Target: an acetyltransferase (ribosomal protein N-acetylase) from Bacteria, possibly a single domain of it: MIETSIVDITFVKGVGIQLIVLETSRLILRHAALTDVEFILTLLNTPGFIENIGDRGVRDLCHAQTYLIDGPISSYQQNGFGLYVVELKSSGESIGLSGLVKRLVLDAPDLGYAFLPGFWGKGYAVESAQAVVCHSKDLSISRILGIVSPGNTASIKVLEKVGMAFDTTMVWEEDNSEVLLYRLT
Starting binder, a 66-residue minibinder: MNILRAKDPEVRRKLYKVYAELQRRLAEEGGDEEAIFRELLRKYGLEAPEVDPDEEGRVYALIELN

Co-folded model of the target and the binder:
């Protein structure tokens, strides 16, 4: 009850209004906005994202705008949380998404993240996810889940490093694939 | 840069709604981002003071109303 995450709003002329949620040693996590359409188009069309996460059908800036509005921006309004844009403090670059996702098929939010390939292997996924887990306490979220494909060793390590433990295997209803369910302890 | 704090959970929920509505309005209609933002703040009983920005950029502060 003594620790509180501060939600800050920053106005930057020429960049638009930004809503900063979290700050870490190297990262800023903020709400996604329409100014992110080019970043979203790039991230969702990386070969790794398409092959491992799935093709979202986002092919142009108009599709990316629709994704932003219907996805993370809608989630912030409806749930008080969502996927945040991760920025590197040193350069101001948007490097990934990290946050909580509410899914109808799960009874608690799950941790999600995806980063541009050039920023893999530098601890950014863990750093951002740890901040998200810490922030969840300020949102009064008592339970966080993690969903991961059995062969995704890198993602499993992220979940374990943020304090999650394996719970069970389940069939993912959207595609009937087998996934591992992790739970924050 | 001016960073505003929304420590009150009720204010934070209102700001999240304001921000989401701002993005929808800009997507559907375009327009003056700052003017729309201030209009939406007032709709939720919030205010943002006028800030005198420098020539290279404008930074606005949003004072917590509680």
């Amino acid at each position: 009850m003594i620790e509180t995450s501060i939600v800050d709003i920053t106005f930057v002329k020429g960049v638009g209004i930004q809503l900063i949620v979290l700050e870490t040693s190297r990262l800023i996590l903020r709400h996604a906005a329409l100014t992110d359409v080019e970043f979203i188009l790039t991230l969702l069309n990386t070969p790794g994202f398409i092959e491992n996460i799935g093709d979202r059908g986002v092919r142009d800036l108009c599709h990316a705008q629709t994704y932003l509005i219907d996805g993370p921006i809608s989630s912030y309004q409806q749930n008080g949380f969502g996927l945040y844009v991760v920025e590197l403090k040193s350069s101001g670059e948007s490097i990934g998404l990290s946050g909580l996702v509410k899914r109808l098929v799960l009874d608690a939010p799950d941790l999600g993240y995806a980063f541009l390939p050039g920023f893999w292997g530098k601890g950014y996924a863990v750093e951002s996810a740890q901040a998200v887990v810490c922030h969840s306490k300020d949102l009064s979220i008592s339970r966080i889940l993690g969903i991961v494909s059995p062969g995704n060793t890198a993602s499993i390590k992220v979940l374990e490093k943020v304090g999650m433990a394996f719970d069970t295997t389940m069939v993912w209803e959207e595609d009937n694939s087998e996934v591992l369910l992790y739970r924050l302890t | 840069m001016n960073i505003l704090r929304a420590k009150d959970p009720e204010v934070r929920r209102k700001l999240y709604k304001v921000y989401a509505e701002l993005q929808r309005r800009l997507a559907e209609e375009g327009g003056d981002e700052e003017a729309i933002f201030r209009e939406l703040l007032r709709k939720y009983g919030l205010e943002a003071p006028e800030v005198d920005p420098d020539e290279e950029g404008r930074v606005y502060a949003l004072i917590e109303l509680n």
The complexes described here, and the changes in binding attributed to each swap, are the output of a computational model and were not measured.

### Round 1: Y19F/R58P/L65V

The interface with the target after Y19F/R58P/L65V was predicted to be about as stable as before, so the parent stayed as it was. In the parent, Y19 on binder helix 1 packed against target I17, Q18, L19 and H31, and its side chain hydrogen-bonded to the backbone of I17. F19 lost that bond but kept most of the packing and added A33. R58 had only grazed target F11, and P58 and V65 held no lasting contact. The binder also shifted, with N2 and L4 gaining packing while R12, Y60 and L62 lost contacts. The gains and losses may simply have offset one another.

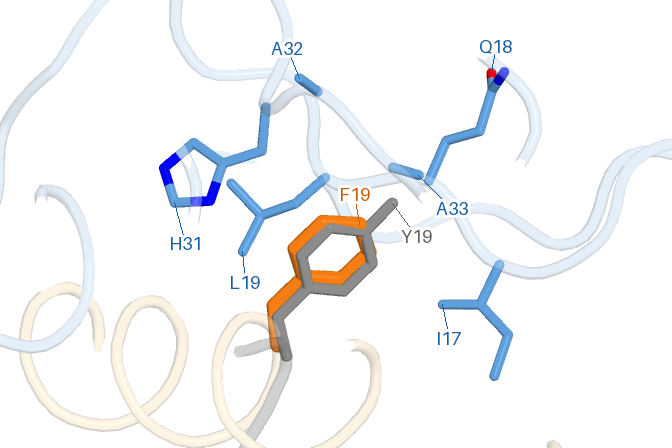
Close-up of Y19F in the binder, with the old side chain in gray, the new one in orange and target residues including I17, L19, H31 and A33 in blue. Only one of the repeated predictions is pictured each time, with dashes for its possible hydrogen bonds; a bond that most other predictions lack is treated as absent in the text.

### Round 2: K7Y/R12E/Y60E

Relative to the parent, K7Y/R12E/Y60E was predicted to weaken the association with the target, and it was not carried forward. Y7, in a binder loop, gained packing on target I6. On helix 1, R12 had hydrogen-bonded to the backbone of target D138, and E12 made no such bond. On strand 2, Y60 had packed on target F11, whereas E60 sat near target D8. Two acids close together repel, which probably contributed, though the three swaps were not separated.

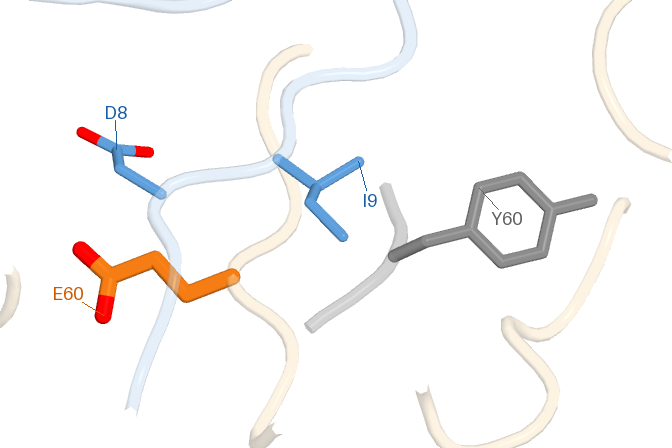
Close-up of Y60E, with target D8 and I9 drawn and the old binder laid onto the new pose.

### Round 3: M1P/N2I/G57D

M1P/N2I/G57D seemed, in the model, to leave affinity intact, and the parent was retained. M1, at the start of binder strand 1, had packed on target T10, which P1 only brushed. I2 formed a backbone-to-backbone hydrogen bond with T10, where N2 had made only slight contact. I3 gained a similar bond with target I9, and L4 packed there too. D57, on strand 2, lightly touched T10, F11 and V12, while Y60 lost its packing on F11. New strand pairing may have compensated for the lost side-chain packing.

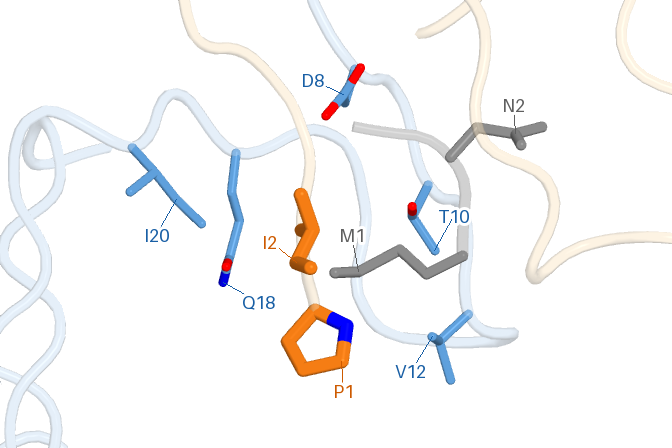
Close-up of M1P and N2I, with target D8, T10, V12, Q18 and I20 drawn and the old binder laid onto the new pose.

### Round 4: R12N/A20K/G57A

In the R12N/A20K/G57A variant, the binder's predicted hold on the target was far weaker, and the parent stood. The model could not place this variant reliably, so its new contacts cannot be read. In the parent, R12 bonded to the backbone of target D138, A20 packed on target Q77 from helix 1, and G57 had no lasting contact. Lysine is much larger than alanine and charged, so A20K may have disturbed the helix packing, but the round does not isolate it.

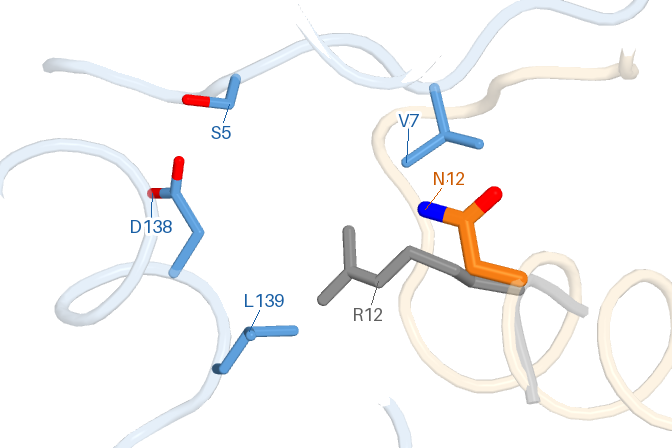
Close-up of R12N, with target S5, V7, D138 and L139 drawn and the variant laid onto the earlier design's pose.

### Round 5: N2R/Q23M/E64P

The interface with the target after N2R/Q23M/E64P was predicted to be more stable, and all three swaps entered the parent. N2 had only brushed target T10. R2 paired with T10 through its backbone, hydrogen-bonded to target Q18, packed on I20 and formed a salt bridge with E87, despite lying near the like-charged target R30. M23, on helix 1, gave up the bond Q23 had made to the backbone of target L34 but packed on A33, L34 and I73. P64 merely grazed E3. M1 also gained contacts with G16, I17 and Q18, while R12, L15 and Y19 each lost one. The opposite charges of R2 and E87 plausibly helped.

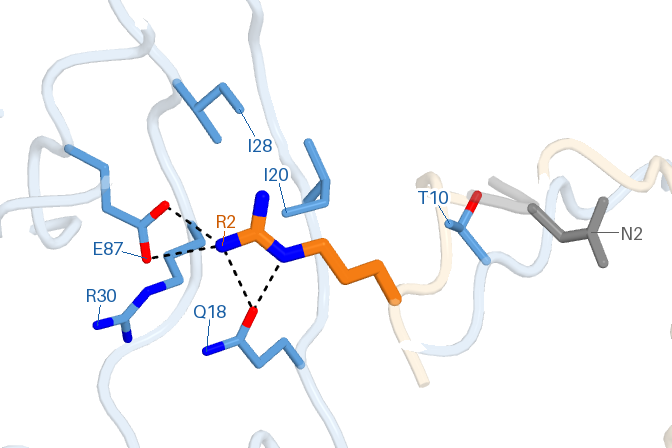
Close-up of N2R, with target T10, Q18, I20, R30 and E87 among the residues drawn and the old binder laid onto the new pose.

### Round 6: Y16F/A61L

Relative to the parent, Y16F/A61L was predicted to weaken the association with the target severely, and neither swap was kept. Y16, on helix 1, had packed on target L19, H31, Y76 and G80. A61, on strand 2, had lightly touched S5, I6 and V7. The variant had no dependable modelled pose. Y16F removes only a hydroxyl, and the parent's contacts show no hydrogen bond from it, so they do not explain so large a drop.

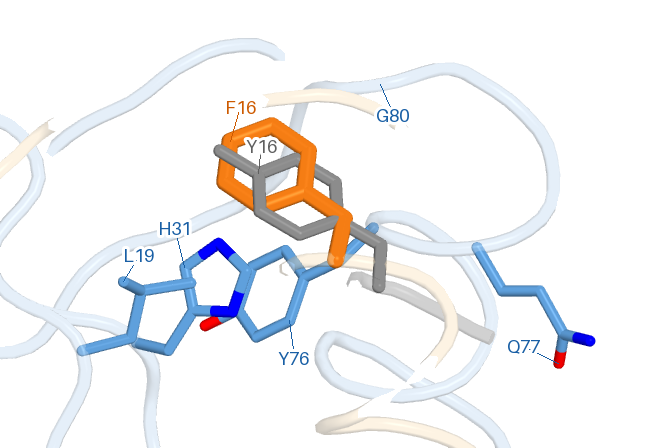
Close-up of Y16F, with target L19, H31, Y76, Q77 and G80 drawn.

### Round 7: K17N/Y19F/I63T

K17N/Y19F/I63T seemed, by prediction, to enhance affinity, and the three swaps joined the parent. On helix 1, K17 had packed on target Q77, and N17 hydrogen-bonded to it instead. Y19 had packed on I17, L19, H31 and I73 and bonded to the backbone of A32. F19 lost that bond and packed on H31, A32 and A33. T63, in a loop, only brushed target T4. A polar partner for Q77 and a nonpolar ring beside two alanines are both plausible contributors.

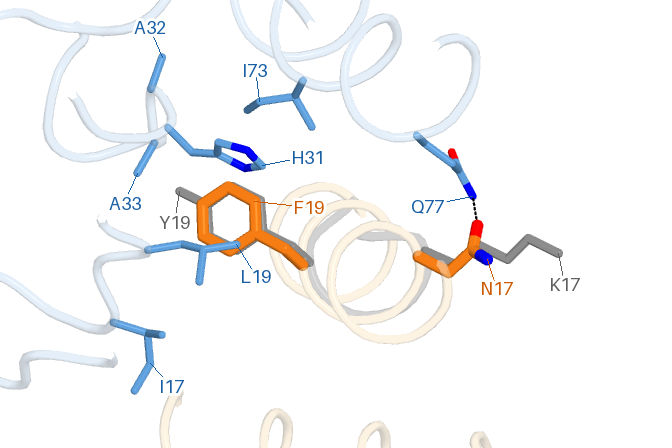
Close-up of K17N and Y19F, with target L19, H31, A32, A33 and Q77 among the residues drawn.

### Round 8: L4P/A61P

In the L4P/A61P variant, the binder's predicted hold on the target was stronger, and both prolines were carried forward. L4, on strand 1, had paired with target D8 through its backbone. P4 lost that bond and packed on D8 instead. A61 had grazed S5 and I6, and P61 grazed D8. The neighboring R5 gained packing on target H135. These contacts only partly account for the gain, and the two swaps were not tested apart.

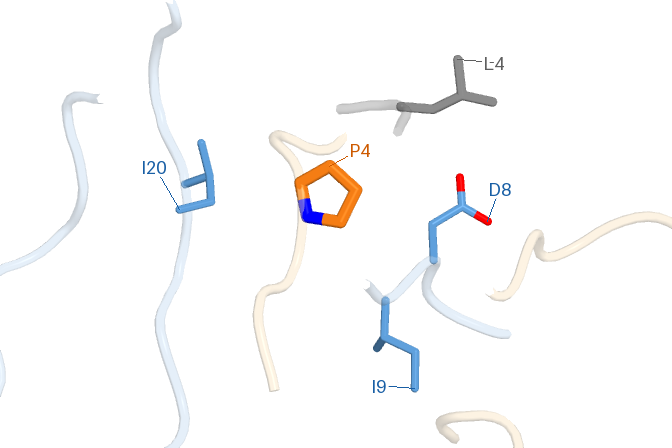
Close-up of L4P, with target D8, I9 and I20 drawn and the old binder laid onto the new pose.

### Round 9: R2Q/G57D

The interface with the target after R2Q/G57D was predicted to be less stable, so R2 and G57 were retained. R2 had paired with target T10, hydrogen-bonded to Q18, packed on V12, Q18 and I20, and bridged to E87. Q2 held none of these. D57 made only slight contacts with F11, V12 and K13. The binder shifted and M1 lost its contacts with G16, I17 and Q18, though F37 gained packing on I9. Uncharged glutamine cannot replace the salt bridge to E87, a likely part of the loss.

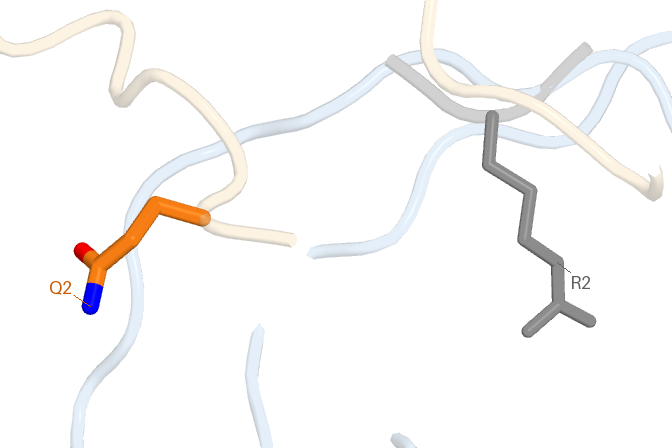
Close-up of R2Q, with the old binder laid onto the new pose and no target residue close enough to be drawn.

### Round 10: R12N/A48L/R58K

Relative to the parent, R12N/A48L/R58K was predicted to strengthen the association with the target, and all three swaps were adopted. By now R12 only brushed target D138 and L139, and N12 made no lasting contact. In a binder loop, A48 had touched V7 and I9 lightly, and L48 packed on I9. On strand 2, K58 paired with target F11 through its backbone, where R58 had made only slight contacts. The larger nonpolar side chain of L48 probably suited I9, although its share of the gain is unknown.

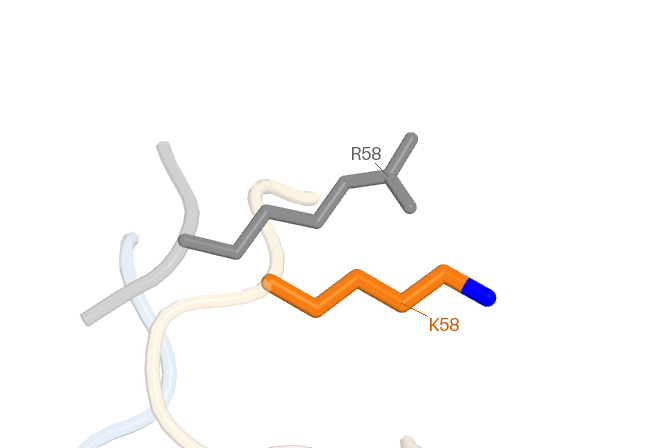
Close-up of R58K, with no target residue close enough to be drawn.

### Round 11: M1L/F37N

M1L/F37N seemed, in the model, to diminish affinity greatly, and the parent was unchanged. M1 had packed on target I9 and I17 and paired with G16 and Q18 through its backbone. F37, on helix 2, had packed on I17. No trustworthy pose emerged for the variant. Polar asparagine is a poor substitute for an aromatic ring against isoleucine, which may explain part of the drop.

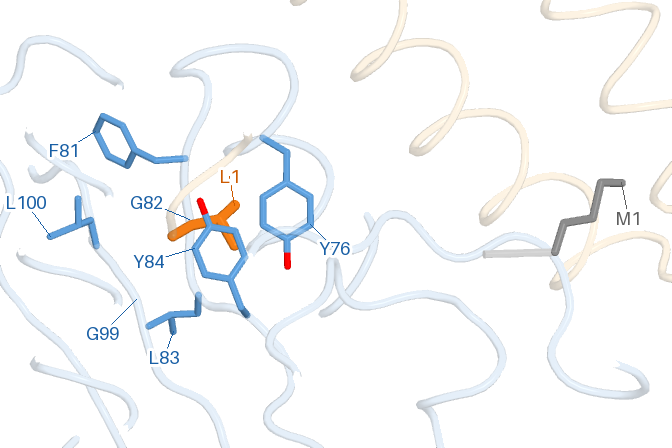
Close-up of M1L, with target Y76, F81, L83, Y84 and L100 among the residues drawn and the variant laid onto the earlier design's pose.

### Round 12: I3R/E55Q/P64Q

In the I3R/E55Q/P64Q variant, the binder's predicted hold on the target was weaker, and none of the swaps was kept. I3, on strand 1, had packed on target I9 and L19 and paired with Q18 and I20 through its backbone. R3 held no lasting contact. E55 had brushed F11 and P64 had packed on I6, and both contacts disappeared. The binder shifted, M1 lost contacts, and L15, Y16 and E34 gained some. A charged side chain probably fits poorly where I3 met nonpolar residues.

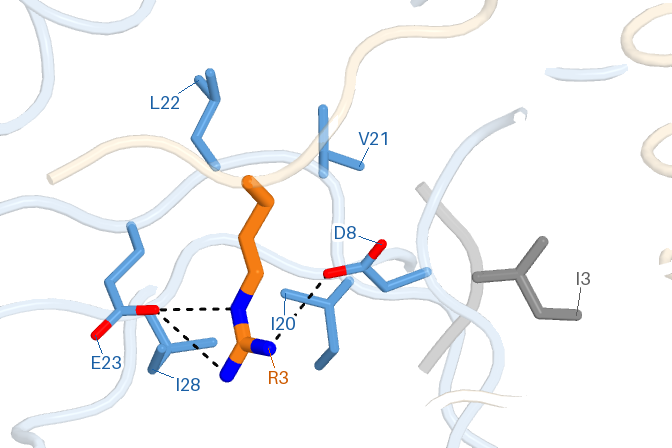
Close-up of I3R, with target D8, I20, V21, L22, E23 and I28 drawn and the old binder laid onto the new pose.

### Round 13: N17K/E55D/V59I

The interface with the target after N17K/E55D/V59I was predicted to be far less stable, and the parent stood. N17 had hydrogen-bonded to target Q77, E55 had brushed F11, and V59, on strand 2, had packed on D8. The model gave no reliable pose. Lysine had occupied position 17 in the starting design, and the other two swaps are modest, so the known contacts do not explain the size of the loss.

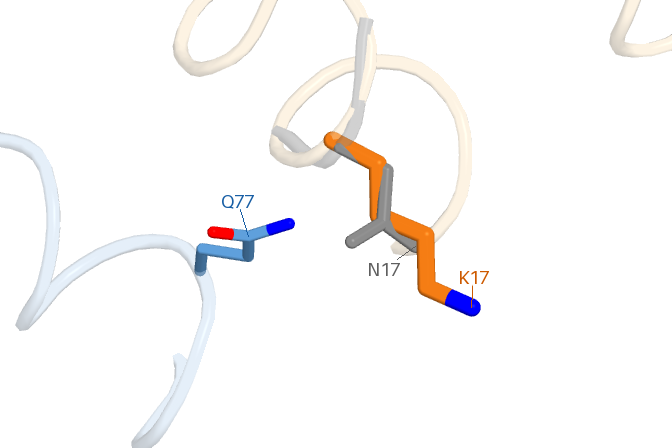
Close-up of N17K, with target Q77 drawn and the variant laid onto the earlier design's pose.

### Round 14: P53L/E55Q/E56Q

Relative to the parent, P53L/E55Q/E56Q was predicted to weaken the association with the target, and it was set aside. All three positions lie in a binder loop. L53 gained packing on target F11, while Q55 lost E55's slight touch there. E56 had packed on V12 and bonded to the backbone of K13, whereas Q56 bonded to the backbone of F11. K58 lost its pairing with F11, though I3 and R5 gained packing. Removing negative charge near the basic K13 may have contributed.

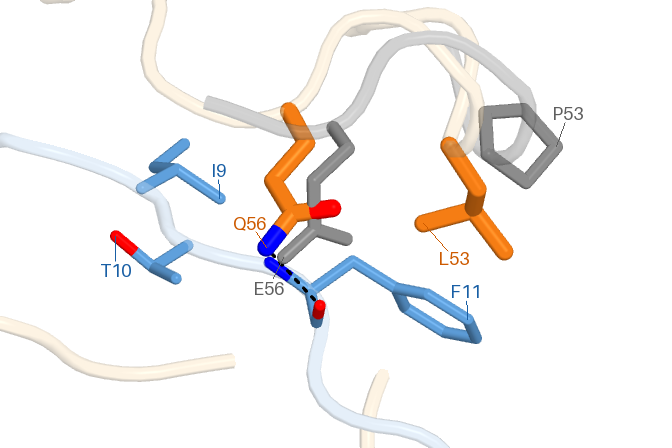
Close-up of P53L and E56Q, with target I9, T10 and F11 drawn and the old binder laid onto the new pose.

### Round 15: R2T/F37V/G57I

R2T/F37V/G57I seemed, by prediction, to diminish affinity sharply, and the parent was kept. R2 had bonded to target T10 and Q18, packed on V12 and I20, and bridged to E87. F37 had packed on I17, and G57 had paired with F11 through its backbone. The variant's pose was too uncertain to interpret. Threonine is short and uncharged, so it could not preserve the bridge to E87, but the other swaps may also have done harm.

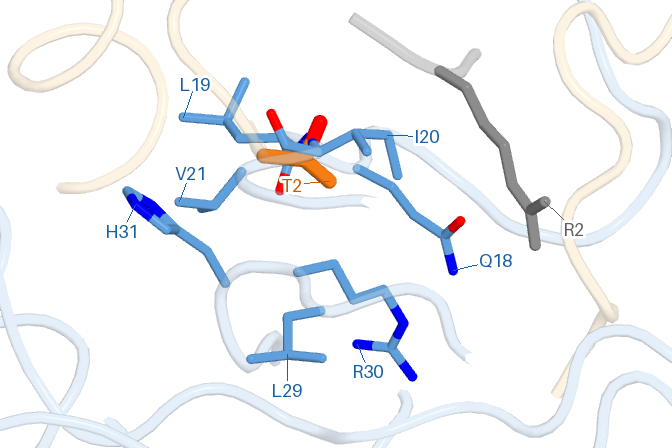
Close-up of R2T, with target Q18, I20, R30 and H31 among the residues drawn and the variant laid onto the earlier design's pose.

### Round 16: M1L/F19D/R24L

In the M1L/F19D/R24L variant, the binder's predicted hold on the target was far weaker, and the parent remained. L1 kept the backbone pairing with target G16 and Q18 and the packing on I17, but lost I9. F19 had packed on L19, H31, A32 and A33, and D19 kept only L19. R24 had packed on I69 and hydrogen-bonded to Q77, and L24 merely grazed I69. A27 lost its packing on I69 as well. Placing an acid where an aromatic ring met nonpolar residues is a likely contributor.

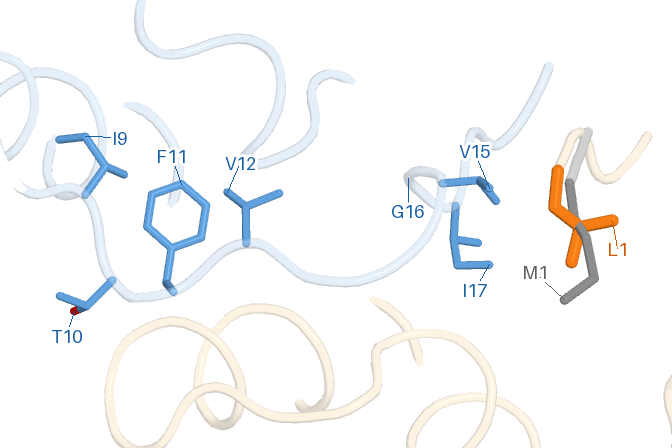
Close-up of M1L, with target I9, T10, F11, V12, V15, G16 and I17 drawn.

### Round 17: I3T/T63V

The interface with the target after I3T/T63V was predicted to be less stable, and neither swap was adopted. T3 held none of I3's packing on target I9 and L19 or its backbone pairing with Q18 and I20. V63 lost T63's slight contacts with E3, T4, S5 and I6. The binder shifted, costing M1 contacts while L15 and Y16 gained packing. Threonine is smaller and more polar than isoleucine, which may have made it a weaker anchor.

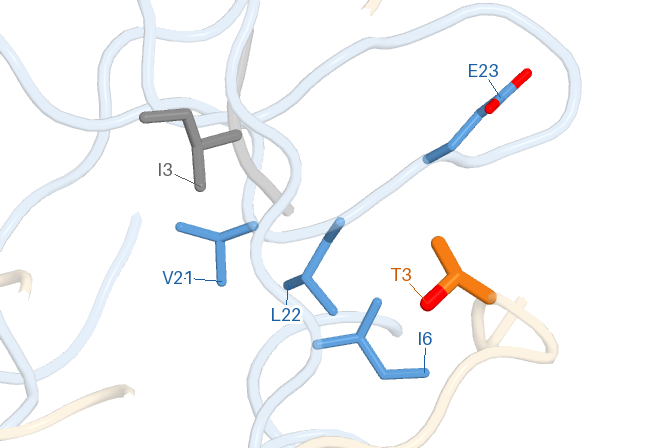
Close-up of I3T, with target I6, V21, L22 and E23 drawn and the old binder laid onto the new pose.

### Overall best and what this target favors

The overall best was the design adopted in round 10, predicted to bind far better than the start.
Final binder: MRIPRAKDPEVNRKLYNVFAELMRRLAEEGGDEEAIFRELLRKYGLELPEVDPDEEGKVYPLTPLN

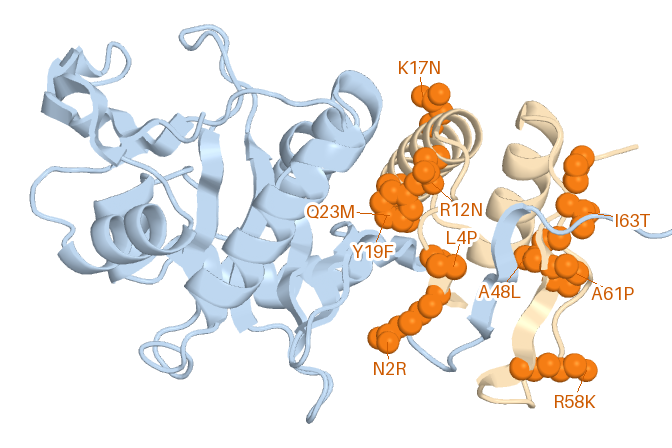
The whole final complex, with the target in pale blue, the binder in pale orange and the side chains that differ from the start as orange spheres.

The predictions favor a binder whose first strand pairs closely with the target around T10 and G16 to I20. Position 3 calls for a nonpolar side chain such as isoleucine, since arginine and threonine both accompanied losses. Position 2 favors arginine, which can reach Q18 and E87. Glutamine and threonine there came with weaker predictions, though always alongside other swaps.

On helix 1, position 19 favors an aromatic residue facing L19, H31, A32 and A33, and an acid is best avoided. Y16 and M23 add packing nearby, while N17 and R24 offer polar contacts to Q77. On helix 2, F37 supplies an aromatic ring against I17, and both replacements tried came with large predicted losses. Leucine at position 48 gives I9 a nonpolar partner.

On strand 2, Y60 packs on F11, and an acid there would face D8. G57 is best left alone: aspartate had mixed results, and alanine and isoleucine appeared only in much weaker combinations. E56 is also worth keeping near K13. Because every round combined swaps, these preferences are strongest where different combinations agree, as at positions 2, 3 and 37, and remain tentative elsewhere.